Editing a nanobody against a Dabb family protein

The target is a Dabb family protein from an Actinomycetota bacterium: MITHVVMMKLHDPADRVEAATRLRSMQGQIPELLSVEVLIDSLGRDGCFDLVLRSTHTDEHGLIGYLEHPVHQELLAWLRPRLADRAVVDAQ

The starting nanobody, numbered sequentially along its chain: QVQLVESGGGLVQAGGSLRLSCAASGSITNIRSMGWYRQAPGKQRELVAAITSGGRILYADSVKGRFTLSRDNAKNTVYLQMNSLKPEDTAVYYCNVDSRRIYWGQGTQVTVSS

Predicted structure:
């Protein structure tokens, strides 16, 4: 099982609730997405990112299937112009 | 540290042309997408043109047939040839690289007068 962790920094932090809502809505729409959790930064300390996604996938093939899925791609089309920075960890 | 530097913006009359360039200062690996976005005052940043993984080039419908994206991998540089410019193309144009991290240039102003 692969755990996919994505920290996201937004150009406008006011978008964080909408971004979290859209990211969470992928649950149940993508077979390769076994689970998804989204946490919004509560403290706003200097240098912190605005939200984090944690998702689970059966294996690397499942992770790639999720990343390429039309539902994920449509969300990314909305999200990418709003992202100032992104960092990723993939762990087993 | 990676920086993206845009150049080639400016003021042009409607129907004119501009060529934007974006040069990377630093090493960028595992590029998933590279291209151009724009943002007009009071609007959200929107896609103009990007090369995706697999080499497909995507254009916004509003620029298809007028804008051409090209890439020079040897120089880590992308170009946007903008022809038949319209006043609605007026915006700040940002270079974007989506790789392990996401990178943005500082922006270059394009102003199209009628």
């Amino acid at each position: 099982m692969i755990t996919h962790v994505v920290m996201m920094k937004l150009h406008d932090p006011a978008d964080r609730v909408e971004a979290a809502t859209r990211l969470r809505s992928m649950q149940g729409q993508i077979p390769e997405l076994l689970s998804v959790e989204v946490l919004i930064d509560s403290l706003g300390r200097d240098g912190c990112f605005d939200l984090v996604l944690r998702s689970t996938h059966t294996d690397e093939h499942g992770l790639i299937g999720y990343l390429e899925h039309p539902v994920h791609q449509e969300l990314l089309a909305w999200l990418r112009p709003r992202l100032a920075d992104r960092a990723v960890v993939d762990a087993q | 540290q990676v920086q993206l530097v845009e150049s080639g913006g400016g003021l042009v009359q409607a129907g004119g042309s501009l060529r934007l360039s974006c040069a990377a200062s630093g090493s960028i690996t595992n590029i998933r997408s590279m291209g151009w976005y724009r943002q007009a005052p009071g609007k959200q940043r929107e896609l103009v043109a990007a090369i995706t993984s697999g080499g497909r080039i995507l254009y916004a419908d509003s620029v298809k047939g007028r804008f051409t994206l090209s890439r020079d991998n040897a120089k880590n540089t992308v170009y946007l040839q903008m022809n038949s410019l319209k006043p609605e193309d007026t915006a700040v144009y940002y270079c974007n690289v989506d790789s392990r991290r996401i990178y943005w240039g500082q922006g270059t102003q394009v102003t199209v007068s009628s």

The structures here are computed, not measured, so read every effect on binding as a prediction.

1. I102L changes a residue in the binder's CDR3 loop that rests against target L83, D85 and R86. How does this mutant stack up against the starting design, our current lead, on predicted binding? Behind it. Leucine keeps L83 and D85 but loses R86, so isoleucine's branching may fit this pose better.

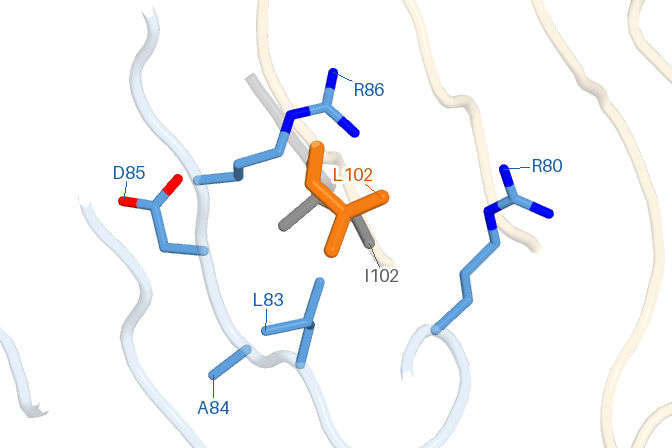
I102L beside target R80 and L83 through R86, with the old side chain gray, the new one orange and the target's residues blue. Dashes in these pictures mark polar contacts in a single prediction; the discussion ignores those that don't recur across predictions.

2. D98N removes the charge from a CDR3 aspartate that forms salt bridges with target R80 and R86. Is the mutant predicted to be a weaker or stronger partner? Much weaker. It finds no reliable placement on the target. Asparagine is nearly the same size as aspartate, which suggests that the negative charge matters.

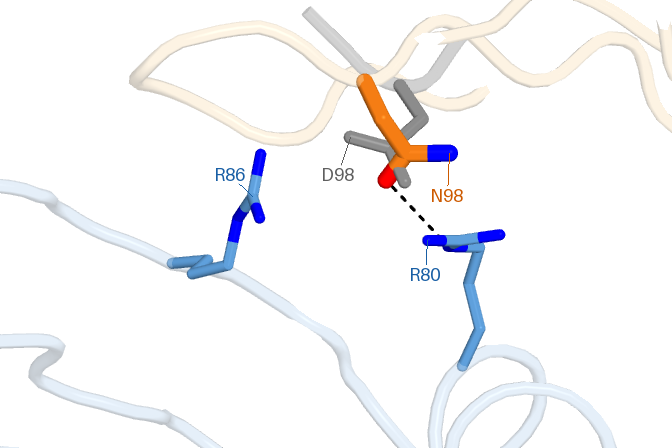
D98N with target R80 and R86.

3. R100L replaces a CDR3 arginine that only grazes target R86. Is it worth pursuing? Not for predicted binding, which is about unchanged. Leucine also just grazes R86. The binder shifts, with framework Y37 gaining target A77 and Q44 gaining target R82, while R45 leaves target H11 and R101 loses its salt bridge to target D85. These changes may cancel, and the lead stays.

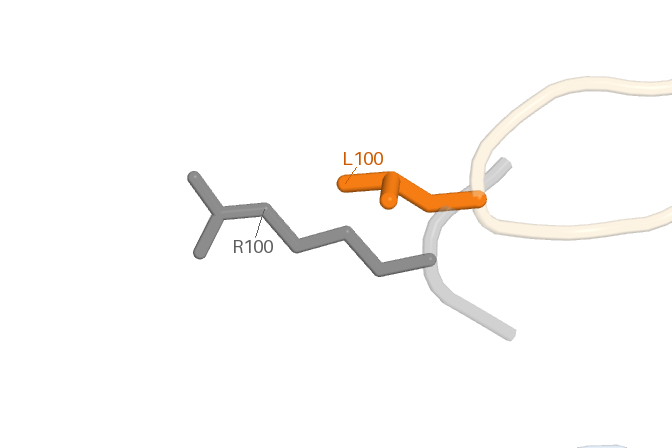
R100L, with no target residue near enough to draw.

4. N96H, R101P and I102P all alter CDR3. N96 skims target R80, R101 pairs with target D85 and hydrogen-bonds to the R86 backbone, and I102 lies against target L83, D85 and R86. Where does the mutant stand in the predictions? Behind the current lead. The binder sits differently, with H96 brushing target Q29 and P31 and neither proline making steady contact. Adjacent prolines may distort the loop, though no edit can be blamed alone.

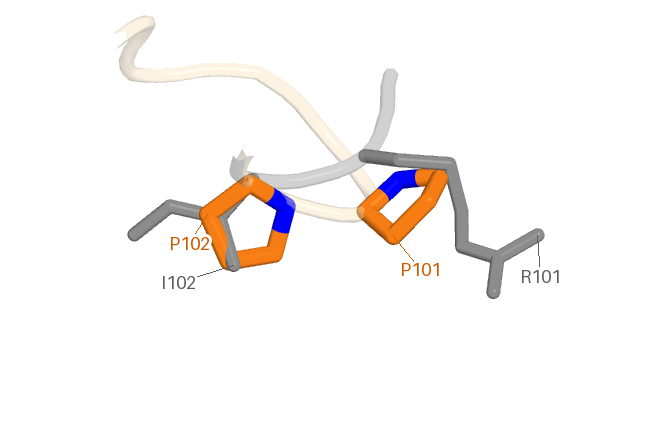
R101P and I102P, with the old binder laid onto the new pose and no target residue near enough to draw.

5. R32E and M34T in CDR1 come with I102F. R32 sits near the similarly charged target R86, M34 has no steady contact, and I102 touches target L83, D85 and R86. Is this a weaker or stronger partner in the model? Weaker, it appears. E32 hardly reaches R86, T34 stays out of contact, and F102 meets target R80, L83 and R86. The pose shifts, gaining target Q73, A77 and R82 but losing H11 and the D85 salt bridge. The edits' effects cannot be separated.

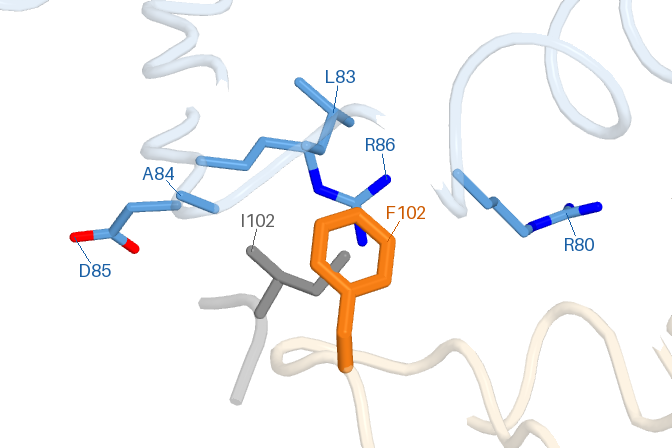
I102F with target R80 and L83 through R86.

6. D98K puts lysine in place of the binder aspartate that bridges target R80 and R86. Is it worth pursuing? No, it is predicted to bind far worse. No dependable pose emerges, plausibly because a positive charge now faces the arginines.

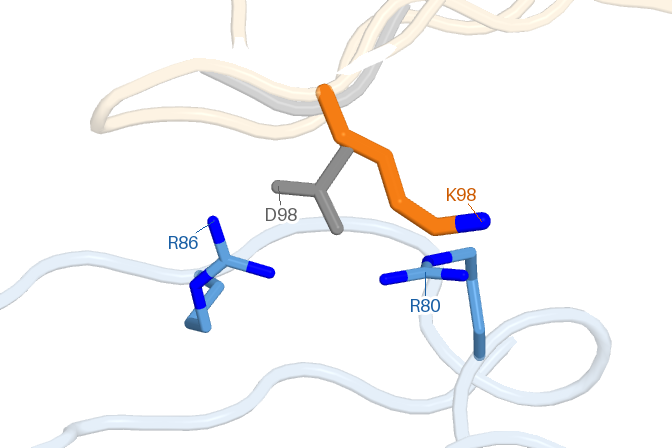
D98K laid onto the earlier design's pose, with target R80 and R86.

7. D98E lengthens that same aspartate by one carbon, keeping the charge that pairs with target R80 and R86. How does its predicted binding compare with the current lead's? It falls far behind, with no trustworthy pose. Charge alone seems insufficient: the site probably also needs aspartate's short reach.

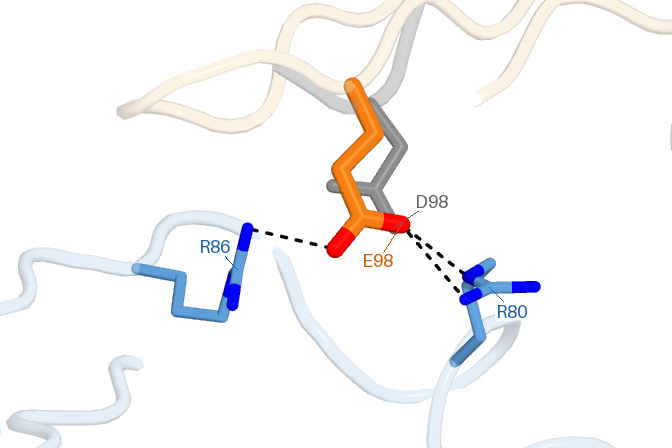
D98E with target R80 and R86.

8. R101K swaps the CDR3 arginine that pairs with target D85 and hydrogen-bonds to the R86 backbone. Should we expect a weaker or stronger partner? Stronger, it appears, and this mutant becomes the current lead. Lysine gives up those bonds and only brushes R86. The binder shifts away from target H11 and D85, while Y37 packs against target A77 and bonds to its backbone, and Q44 bonds to target R82. R100L produced a similar shift without benefit, so the contacts do not fully explain the gain.

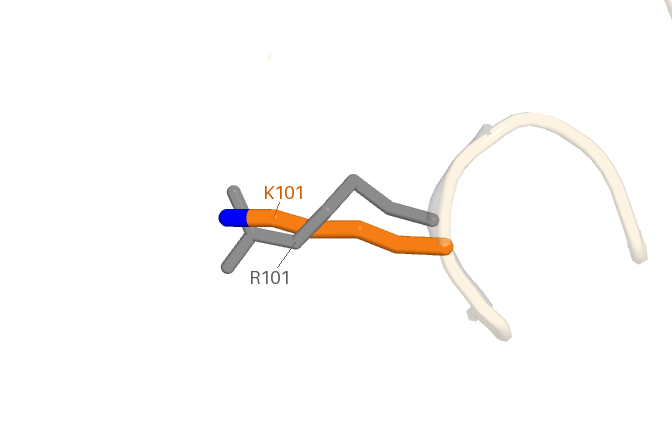
R101K, with the old binder laid onto the new pose and no target residue near enough to draw.

9. T52G in CDR2 joins R100Y and I102L. In the current lead, T52 hydrogen-bonds to target E68 and touches Q73, R100 grazes target R86, and I102 rests on target R80, L83 and R86. Is the combination worth pursuing? Yes, it is predicted to bind better, and all three edits carry forward. Y100 reaches target V88, L102 keeps R80 and L83, and G52 scarcely meets Q73. Binder R56 now lies against Q73, while S99 loses its backbone bond to R86. The ring's new packing may help, but this mutant cannot apportion credit.

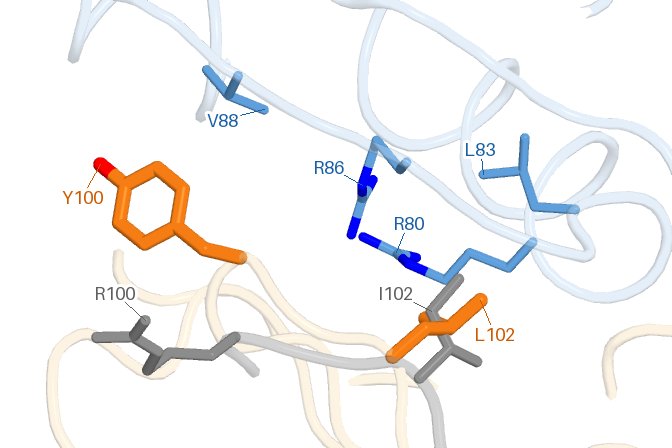
R100Y and I102L with target R80, L83, R86 and V88.

10. R32I removes the CDR1 positive charge near target R86. How does it stack up on predicted binding? Ahead, making it the current lead. I32 only skims target L67 and R80, but binder Y100 now packs against target H4 and hydrogen-bonds to D90. Relieving repulsion may let the tyrosine settle in. R32E also removed the positive charge, but it came with other edits and before the tyrosine was present.

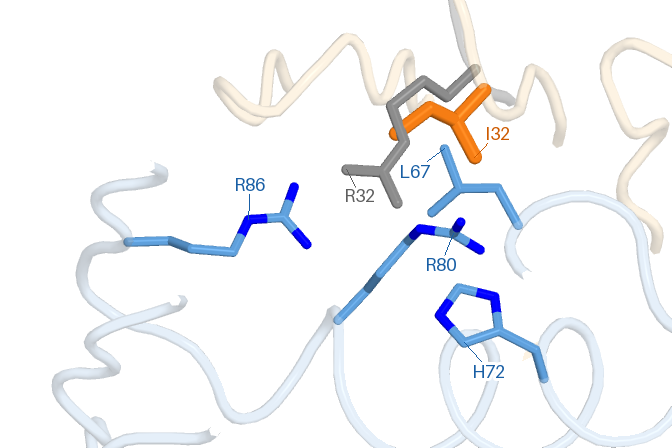
R32I with target L67, H72, R80 and R86.

11. Y100R restores the binder's original arginine. The tyrosine lies against target H4, L67 and V88, and hydrogen-bonds to D90 and, through its backbone, to R86. Is the modeled partner weaker or stronger? Weaker, it appears. Arginine merely grazes R86, and the return of binder S99's backbone bond to R86 does not compensate. This partly nonpolar patch seems to suit an aromatic ring, whereas neither arginine nor the earlier leucine engaged it.

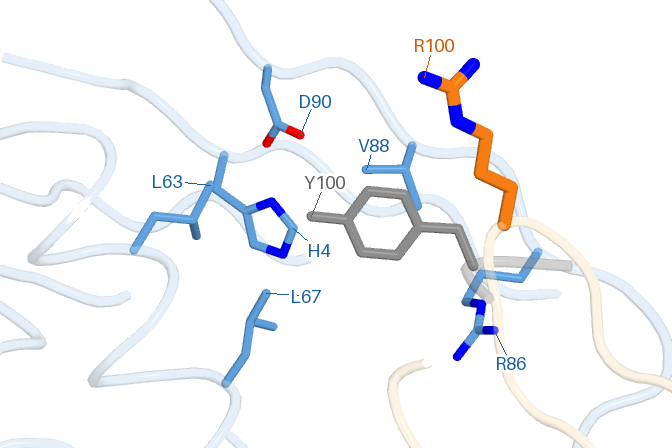
Y100R with target H4, L63, L67, R86, V88 and D90.

12. L58H changes a CDR2 leucine that leans on target E74. Is it worth pursuing? No, predicted binding is far worse. Histidine barely reaches target Q73 and E74, and binder R56 loses its packing on Q73. Leucine probably fits against the nonpolar stem of the glutamate in a way the polar ring cannot.

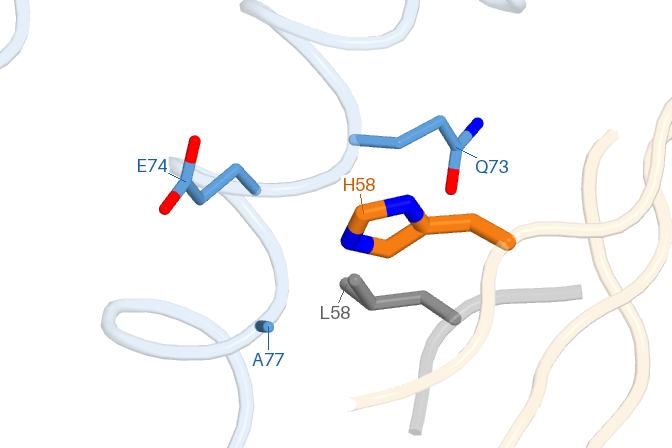
L58H with target Q73, E74 and A77.

13. S53R, D98V and L102I arrive together. Binder S53 hydrogen-bonds to target E68, D98 bridges target R80 and R86, and L102 touches target R80 and L83. Where do the predictions place this mutant? Far behind the current lead, without a credible pose. Given the single edits at 98, losing the aspartate could be enough, leaving the other edits unjudged.

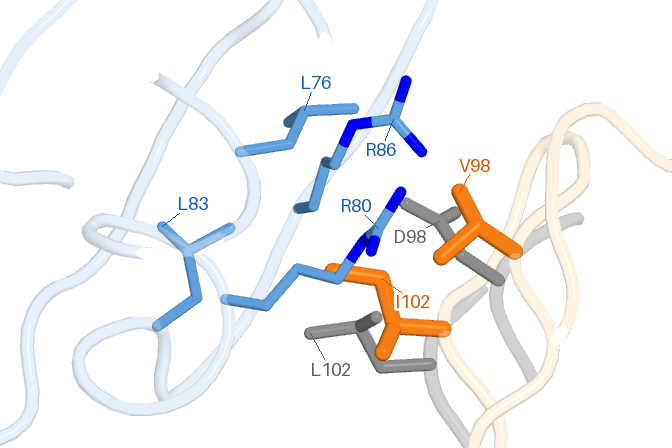
D98V and L102I with target L76, R80, L83 and R86.

14. S33P, G54N and D98Q span the binder's three loops. S33 hydrogen-bonds to target R80, G54 skims target E68, and D98 pairs with target R80 and R86. Is a weaker or stronger partner expected? A much weaker one, with no settled placement. Glutamine cannot form the salt bridges and proline cannot supply serine's hydrogen bond, so R80 may lose its partners, although the causes are not isolated.

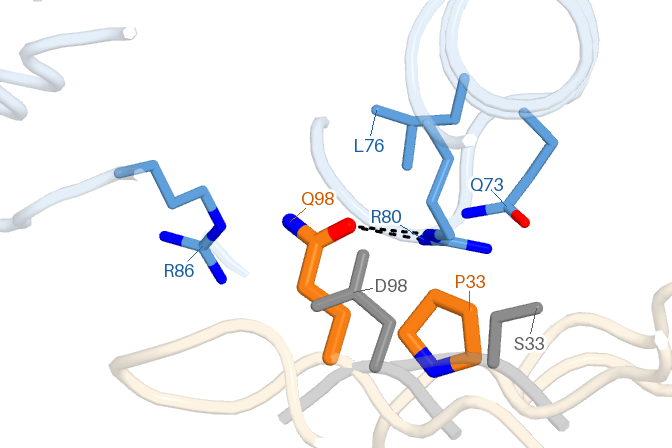
S33P and D98Q with target Q73, L76, R80 and R86.

15. G52N and S53H in CDR2 accompany Y100W. G52 hardly touches target Q73, S53 bonds to target E68, and Y100 covers target H4, L67 and V88 while bonding to R86 and D90. Is the set worth pursuing? Not for predicted binding, which stays roughly level, so the lead stands. N52 bonds to the E68 backbone and, like binder L58, now meets Q73. H53 keeps the E68 bond, and W100 keeps tyrosine's contacts except D90. Another aromatic ring seems acceptable, though gains and losses could be offsetting.

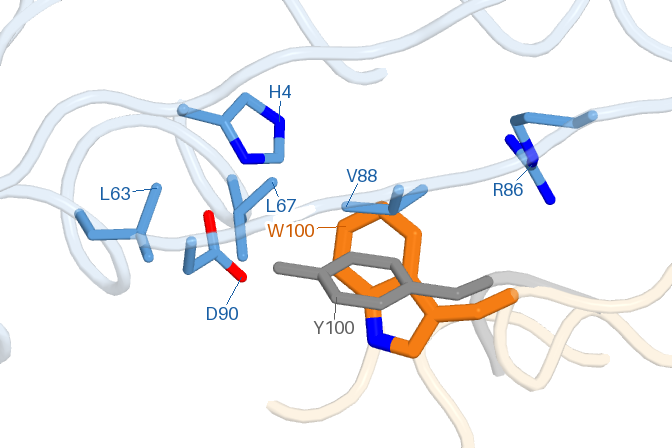
Y100W with target H4, L63, L67, R86, V88 and D90.

16. G52T returns threonine to the CDR2 position where glycine just brushes target Q73. How does it stack up on predicted binding? Behind the current lead. Yet T52 packs against Q73 and hydrogen-bonds to target E68, and the backbone of binder G54 bonds to E68 too. The added contacts do not explain the loss.

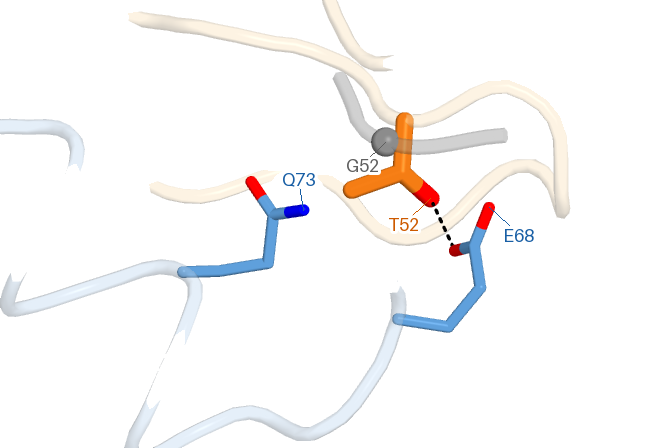
G52T with target E68 and Q73.

The best design overall is mutant 10, which carries R32I, T52G, R100Y, R101K and I102L and is predicted to bind far better than the start: QVQLVESGGGLVQAGGSLRLSCAASGSITNIISMGWYRQAPGKQRELVAAIGSGGRILYADSVKGRFTLSRDNAKNTVYLQMNSLKPEDTAVYYCNVDSYKLYWGQGTQVTVSS

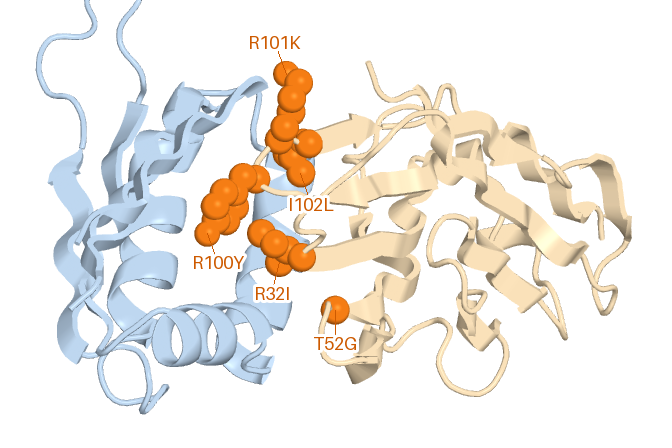
The final complex, with the target pale blue, the binder pale orange and the side chains that differ from the start as orange spheres.

What does this target want from a binder? The predictions favor an aspartate at 98 to meet target R80 and R86, with binder S33 also bonding to R80. At 100 they favor an aromatic ring against target H4, L67 and V88, where tyrosine also reaches D90. Along the target's helical surface, they favor leucine at 58 against E74 and glycine over threonine at 52. Isoleucine at 32 and lysine at 101 each do better than arginine, despite making little contact.

The rest of the modeled interface is less well tested. Binder S53 bonds to target E68, R56 meets P70 and Q73, and L102 rests on R80 and L83, though leucine alone was a setback at 102 in the starting design. Framework Y37, Q44, R45, L47 and W104 cover target A77, R80, P81 and R82.

The predictions argue most strongly against replacing D98, even with glutamate, and against histidine at 58. They also disfavor arginine at 32 or 100, close to target R86, and give no support to prolines at 101 and 102.